The target is a DUF7480 domain-containing protein from Enterobacterales.

Target sequence: MKNVILCLPILLITACHAGDPRPANQRSTVSTVANKICILAPVSESEAIRSISISEVGNYQNRMEKAFTTDKAPELRSDKCAPNFDFNFIPGKSYISSIQSTYINGKDRVPTGSNYSVTFSVWMEKGALKAADIN

Starting binder sequence: SEMYRHLLQQYRQLRRRLRELRQAEPPSPETRRQIRETIRVIIQVRGMLRRELRQLEREMAAQ

Co-folded model of the target and the binder:
Amino acid sequence: MKNVILCLPILLITACHAGDPRPANQRSTVSTVANKICILAPVSESEAIRSISISEVGNYQNRMEKAFTTDKAPELRSDKCAPNFDFNFIPGKSYISSIQSTYINGKDRVPTGSNYSVTFSVWMEKGALKAADIN
Amino acid sequence: SEMYRHLLQQYRQLRRRLRELRQAEPPSPETRRQIRETIRVIIQVRGMLRRELRQLEREMAAQ
């Protein structure tokens, strides 16, 4: 018997590091509804908004950011526009939106929530507000 | 189209902003982040402009 256990060390070398517990990064979408910007997160679980931010590309000081305690966190729904707290989207500018969620029934889940983001451009077309995901 | 004109104007504005951001000496960490973000968006807008031109070329070829 000379066929030895040399294959075991190779398997140990390929062992991956333990998974990073960071939130899943997902894309939200942008559209217009009733001439207003609508950001939709593709939620697949019961999730609440932990924080939401909107900022102008290249102009960091033009931004809005809100964070919520667990007892005041709004529900994040895939069929409702995310709240934007009357952020003023100026035609001709680009924006980044980020929503951090938490799983409502996810005690001991890792990660404890998701991150939804979109970068988009806003413009005016014949009096109608338009938006497009710029990838 | 109006979208193409918008993207072209956006491209010009973002390049102008990038020049303004690069005037900081030394740039703060936040300014460096804004530079990287602005460059990323410029690249994306240029990609959208190229896609719009290819779409127009396909439409002209079909006539």

All the structures and binding outcomes described here are computed predictions, and none has been measured.

The first step changes the binder's Glu30 to Gln and Gln44 to Ile. The modelled interaction gets much weaker. In the starting design, both sit on helix 2, Glu30 against target Tyr60 and Gln44 against target Ile134 and Asn135, but the variant cannot be placed reliably on the target. A branched hydrocarbon may suit the polar Asn135 less well than an amide does, although either mutation could be responsible. The starting sequence remains the working design.

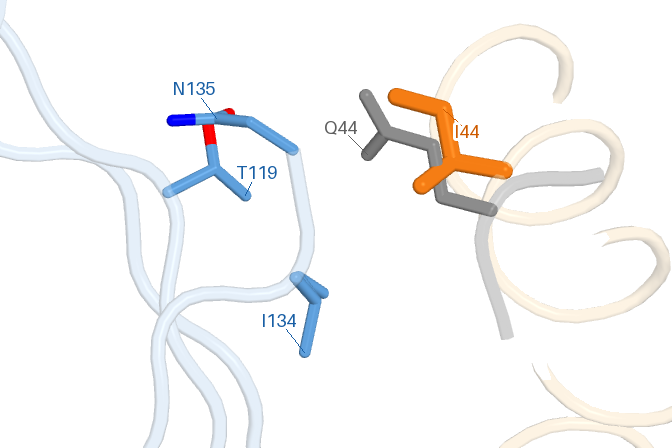
Binder Gln44 to Ile beside target Thr119, Ile134 and Asn135, with the old side chain in gray, the new one in orange and target residues in blue. Dashes in these pictures mark polar contacts in a single prediction; the text goes by what most predictions agree on, which may be fewer bonds.

Step 2 changes Ala24 to Gln in the binder's loop and Gly47 to Arg in helix 2. The pair is computed to be favorable and is carried forward. Neither position touches the target consistently, before or after, so contacts do not explain the gain. One possibility is that replacing glycine, a poor helix former, steadies helix 2.

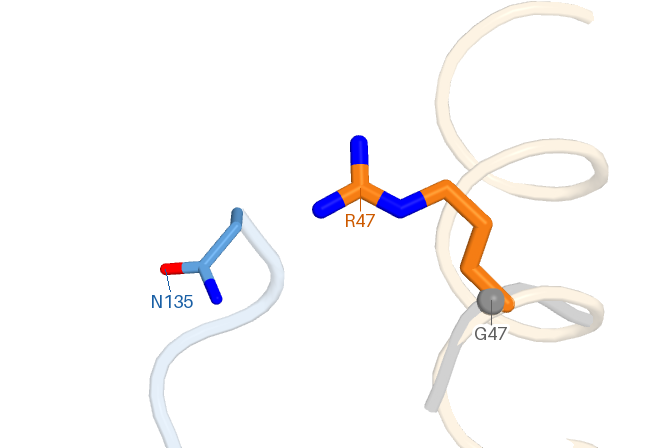
Binder Gly47 to Arg, shown with target Asn135.

In step 3, Glu30 to Pro makes the modelled interaction stronger and joins the working design. The glutamate rested against target Tyr60, whereas the proline only grazes it, and binder Gln34 gains a contact with target Gly58. Proline is often tolerated near the beginning of a helix, where it may help set the backbone geometry.

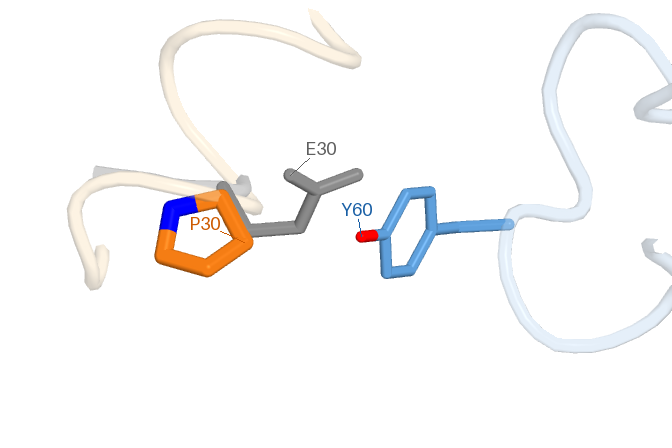
Binder Glu30 to Pro next to target Tyr60.

Step 4 combines Met3 to Gln on helix 1 with Val41 to Glu and Gln44 to Ile on helix 2. The set is computed to be highly unfavorable. In the working design, Met3 lies on target Trp123, Val41 on target Val57, and Gln44 on target Ile134 and Asn135. The variant has no dependable binding geometry. Making hydrophobic contact residues polar is a plausible cause, but the mutations cannot be judged separately here.

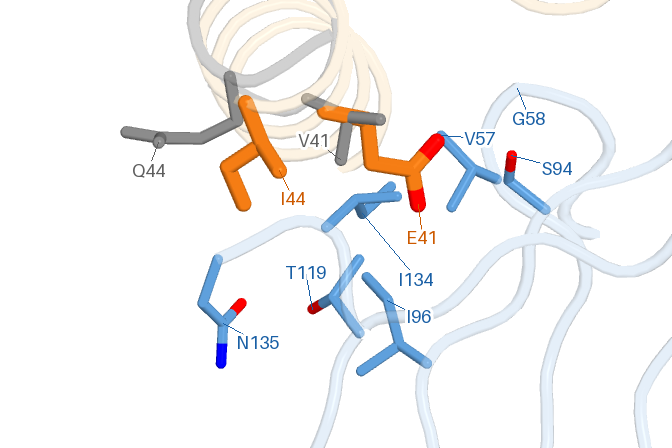
Binder Val41 to Glu and Gln44 to Ile, overlaid on the earlier pose near target Val57, Ile96, Ile134 and Asn135.

Step 5 makes Val41 to Glu alone, and the modelled interaction becomes far weaker. Valine gave target Val57 a nonpolar partner, and with glutamate the binder's placement is uncertain. Burying a carboxylate is costly unless hydrogen bonds replace the water it loses, and with these particular neighbors it may not find them.

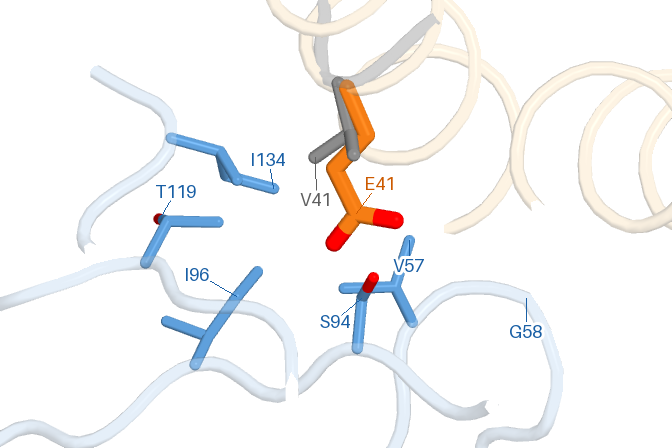
Binder Val41 to Glu, superimposed on the earlier pose beside target Val57, Gly58 and Ile96.

Met3 to Glu, in step 6, is computed to be strongly unfavorable. Methionine's flexible, nonpolar side chain lies against the ring of target Trp123, and no convincing complex emerges once a charge replaces it. Since this is a single mutation, it suggests that the beginning of helix 1 serves as a hydrophobic anchor.

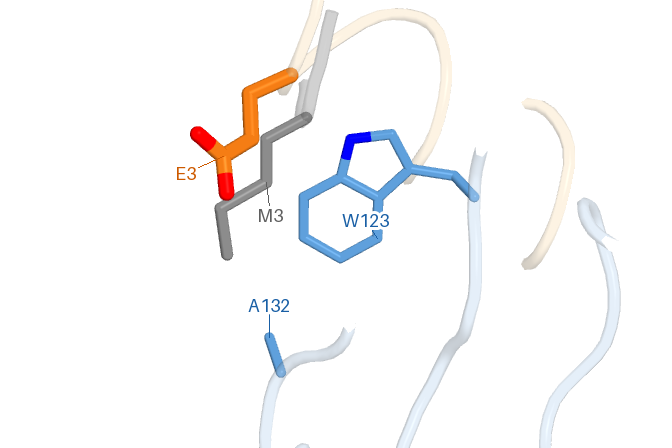
Binder Met3 to Glu, overlaid on the earlier pose with target Trp123 and Ala132.

Step 7 brings together His6 to Tyr, Val41 to His and Met48 to Val. The modelled interaction weakens sharply. Binder His6, on helix 1, touched target Gly92, Ser121 and Trp123 and hydrogen bonded to that serine. On helix 2, Val41 met target Val57, and Met48 met target Asp133 and Ile134. The variant finds no clear position. Larger rings may crowd the interface, or valine may fall short of methionine's reach.

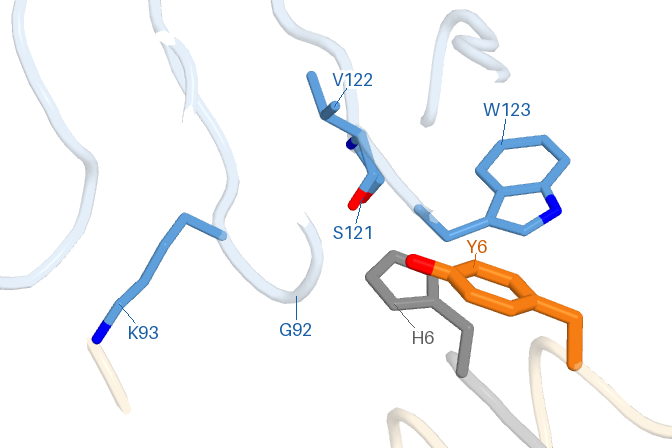
Binder His6 to Tyr among target Gly92, Ser121 and Trp123.

Step 8 changes Pro30 to Gln, Thr38 to Gln and Val41 to Glu, all on helix 2. The modelled interaction gets much stronger, and all three mutations enter the working design. The binder shifts on the target, and position 30 gives up its faint contact with target Tyr60. Where Thr38 only brushed target Val57 and Gly58, Gln38 lies against target Tyr60 and hydrogen bonds to its backbone. Glu41 keeps the contact with target Val57, adds target Ile96 and hydrogen bonds to the backbone of target Gly58.

Elsewhere, binder Ile42 meets target Gly58, and binder Gln10 gains hydrogen bonds to target Ser121 and the backbone of target Val122, while binder His6 lets go of target Gly92 and Ser121. Recall that Val41 to Glu alone was computed to be very unfavorable. Its companions apparently permit a pose in which the carboxylate has a partner, so the gain belongs to the combination.

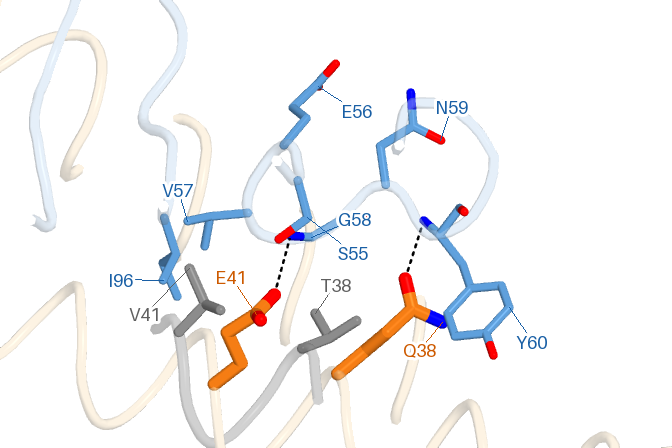
Binder Val41 to Glu and Thr38 to Gln near target Val57, Gly58, Tyr60 and Ile96, with the old binder laid onto the new pose.

In step 9, Ile42 to Arg and Arg51 to Pro are together computed to be very unfavorable. Ile42 sat against target Gly58 and Arg51 hydrogen bonded to the backbone of target Asn135, but the new sequence yields no trustworthy arrangement. Proline cannot donate that bond and may kink helix 2 this far along it, while arginine may fit poorly against the target loop.

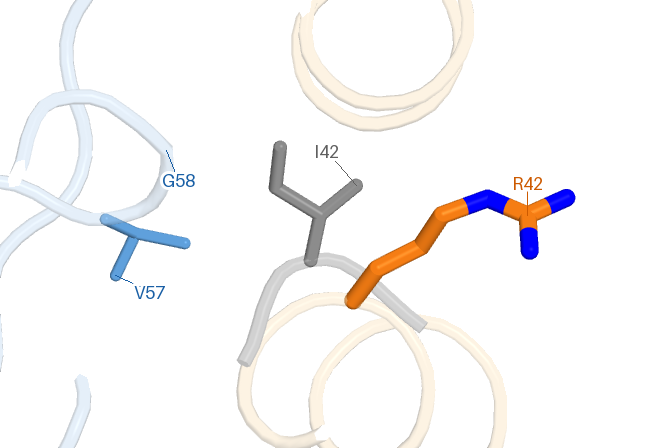
Binder Ile42 to Arg beside target Val57 and Gly58.

Step 10 makes Met3 to Gln, Arg17 to Gln and Met48 to Phe, giving a far weaker modelled interaction. Beforehand, Met3 touches target Trp123 and Ala132, Arg17 on helix 1 bonds to the backbone of target Gly58, and Met48 fits among target Thr119, Ile134 and Asn135. Afterward, the binding mode is unresolved. Added polarity at position 3, shorter reach at 17 and a rigid ring at 48 are all possible causes.

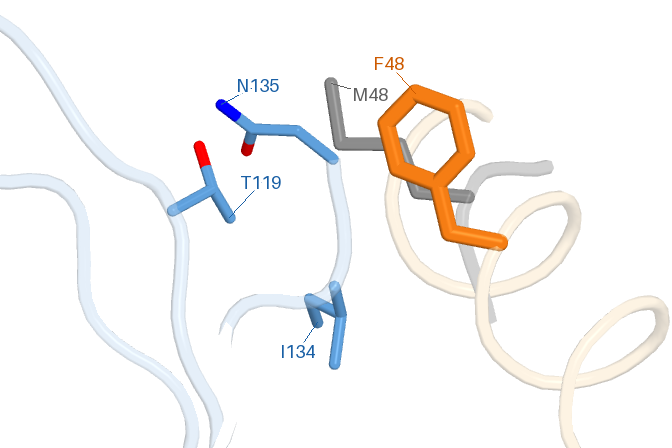
Binder Met48 to Phe among target Thr119, Ile134 and Asn135.

With Met3 to Leu and Leu14 to Tyr, both on helix 1, step 11 is computed to be unfavorable. Leu3 holds on to target Trp123 but loses target Ala132. Tyr14 keeps leucine's contact with target Val57 and also reaches target Ser94, bonding to its backbone. Binder Gln38 picks up target Gly58, but binder Arg17 loses its bond there, and binder Glu41 comes away from target Val57 and Ile96. The new contacts seem not to repay those displaced.

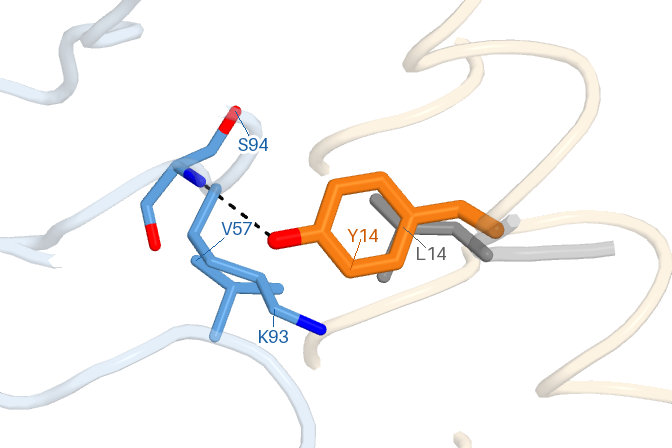
Binder Leu14 to Tyr with target Val57, Lys93 and Ser94.

Step 12 changes only Ile42 to Leu. The modelled interaction gets much weaker. Isoleucine pressed against target Gly58, whereas leucine merely skims target Val57 and Gly58. On helix 1, Leu14 loses target Val57, the hydrogen bond to the backbone of target Val122 passes from Gln10 to His6, and contacts around target Gly92 rearrange. Because these side chains are isomers, the position of the branch probably matters for a close fit against glycine.

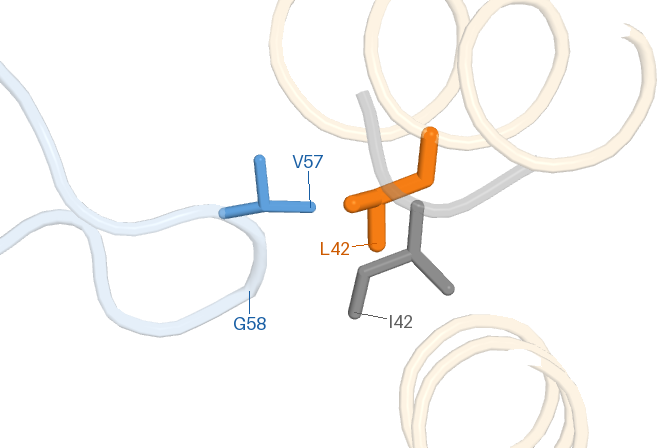
Binder Ile42 to Leu beside target Val57 and Gly58.

Step 13 combines Met3 to Gln, Arg17 to Lys and Arg36 to Gln, which are computed to be highly unfavorable. Arg36 on helix 2 had no lasting target contact, so suspicion falls more on Met3, which touched target Trp123 and Ala132, and Arg17, which bonded to target Gly58. Lysine preserves arginine's charge but not its hydrogen bonding geometry. With no reliable structure for the complex, the cause stays open.

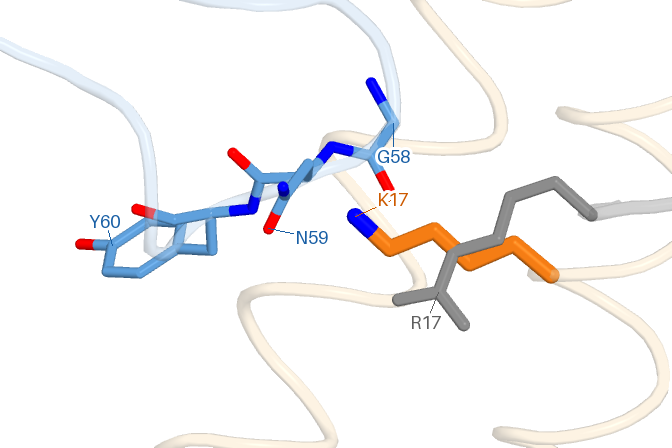
Binder Arg17 to Lys, overlaid on the earlier pose near target Gly58, Asn59 and Tyr60.

In step 14, Glu41 to Val and Arg47 to Gly restore two starting residues, and the modelled interaction gets weaker. Position 47 has no regular target partner either way. Val41 hardly reaches target Val57 and Ile96 and cannot make glutamate's bond to target Gly58. Binder Val45 gains target Thr119, but binder Gln38 and Arg51 lose their bonds to the target backbone. The contacts point to position 41, although glycine may also loosen the helix.

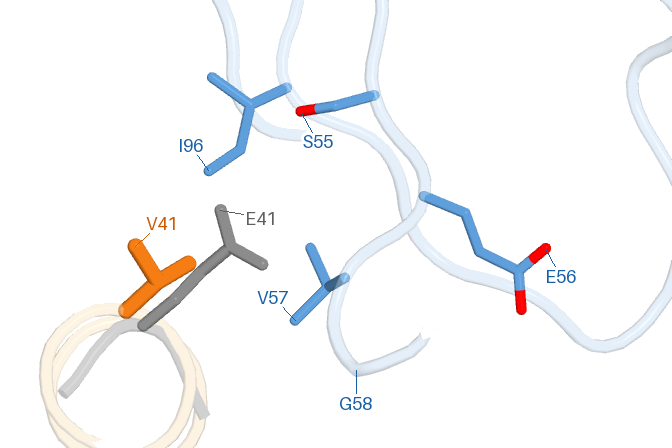
Binder Glu41 to Val near target Val57, Gly58 and Ile96.

Step 15 introduces His6 to Gln, Thr31 to Val and Met48 to Lys. The result is a much weaker modelled interaction. His6 leaned on target Trp123, Thr31 on helix 2 had no consistent partner, and Met48 lay among target Thr119, Ile134 and Asn135. The variant cannot be positioned with confidence. A charge beside target Ile134 is a plausible liability, though this step does not isolate it.

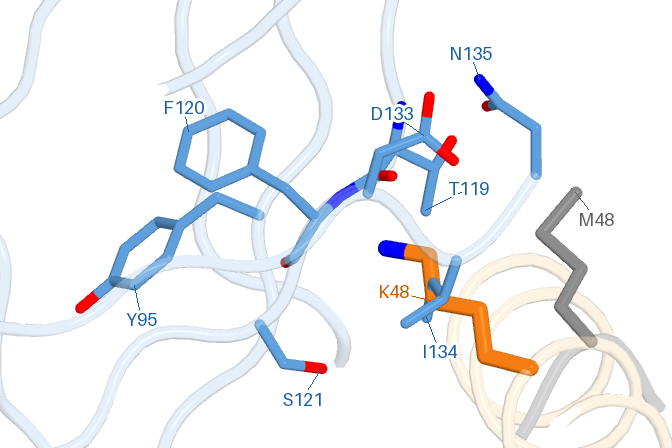
Binder Met48 to Lys, superimposed on the earlier pose near target Thr119, Asp133, Ile134 and Asn135.

Step 16, Met48 to Glu alone, is computed to be strongly unfavorable. Methionine's fit against target Thr119, Ile134 and Asn135 gives way to an ill-defined complex. This site appears to prefer a long, flexible, nonpolar side chain, a reading consistent with the variants that carried valine, phenylalanine or lysine here.

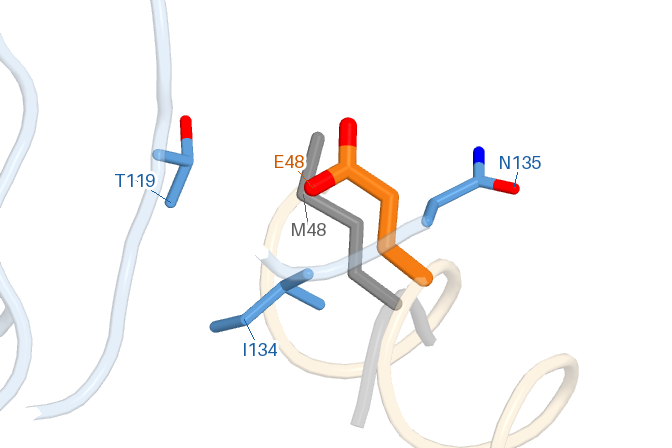
Binder Met48 to Glu among target Thr119, Ile134 and Asn135.

Step 17 changes Glu41 to Thr, and the modelled interaction weakens. Like valine, threonine makes only glancing contact with target Val57 and Ile96, and the bond to target Gly58 is gone. Binder Gln10 trades its bonds to target Ser121 and Val122 for the backbone of target Gly92, and binder Gln38 gains a bond to the backbone of target Asn59. In this pose, polarity at position 41 seems insufficient without glutamate's reach.

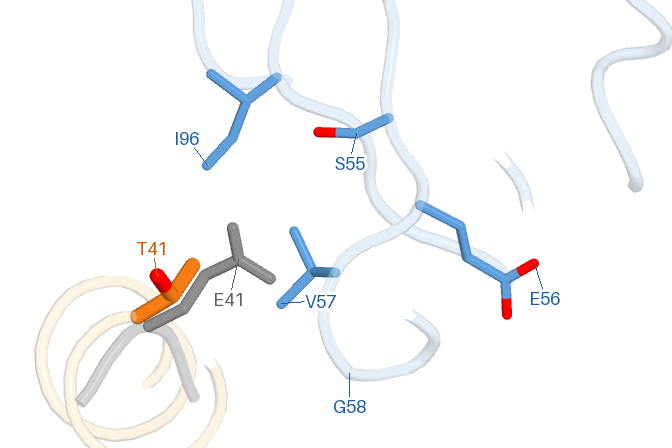
Binder Glu41 to Thr near target Val57, Gly58 and Ile96.

Glu37 to Asp, in step 18, leaves the modelled interaction essentially unchanged. Neither side chain engages the target steadily from this helix 2 position, so shortening it while keeping the charge probably disturbs little. The working design retains Glu37.

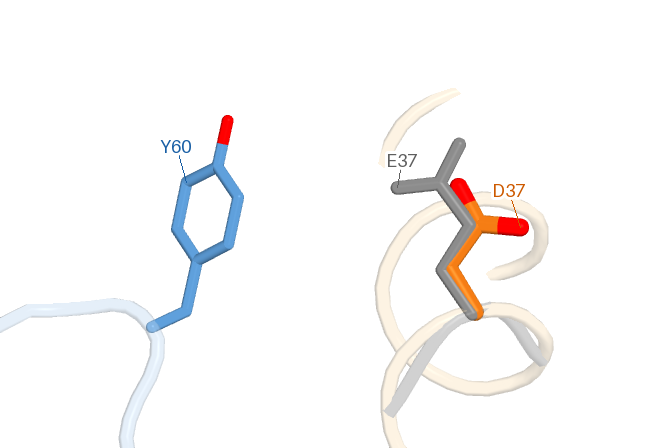
Binder Glu37 to Asp, shown with target Tyr60.

Step 19 pairs Met3 to Val with Gln38 to Leu and is computed to be very unfavorable. Met3 spanned target Trp123 and Ala132, and Gln38 both touched target Tyr60 and bonded to its backbone. No dependable placement remains. Valine is shorter than methionine, and leucine's side chain cannot hydrogen bond, so either mutation or both may matter.

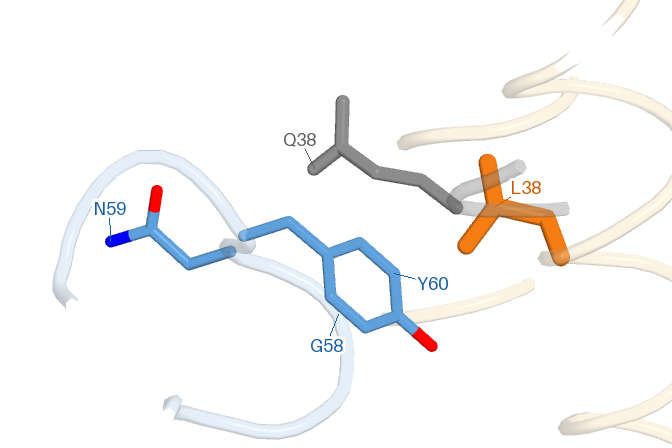
Binder Gln38 to Leu beside target Gly58, Asn59 and Tyr60.

The best design overall is the one from step 8, whose modelled interaction is far stronger than that of the start and whose interface is predicted with confidence. Its net mutations are Ala24 to Gln, Glu30 to Gln, Thr38 to Gln, Val41 to Glu and Gly47 to Arg.

Final binder sequence: SEMYRHLLQQYRQLRRRLRELRQQEPPSPQTRRQIREQIREIIQVRRMLRRELRQLEREMAAQ

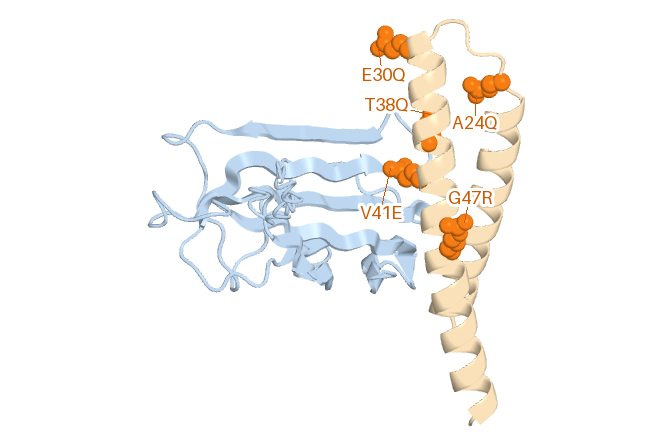
The whole final complex, with the target in pale blue, the binder in pale orange and side chains that differ from the start as orange spheres.

Against this target, the predictions favor nonpolar anchors of the appropriate shape: binder Met3 on target Trp123 and Ala132, binder Met48 on target Thr119, Ile134 and Asn135, and the beta-branched binder Ile42 on target Gly58. Binder Leu14 and Val45 also cover target Val57, though neither is tested alone.

They also favor long polar side chains that reach the target's backbone. Binder Glu41 bonds to target Gly58 and binder Gln38 to target Tyr60, and these are best kept together with Gln30, since Glu41 introduced alone is computed to be very unfavorable. Binder Gln10, Arg17 and Arg51 add backbone bonds at target Val122, Gly58 and Asn135, respectively, although their individual worth is not established.

The predictions argue against a negative charge at binder position 3 or 48, leucine at 42, and short side chains at 41 once Gln30 and Gln38 are present. Every variant that replaces either anchoring methionine has a weaker modelled interaction, so both are best left in place.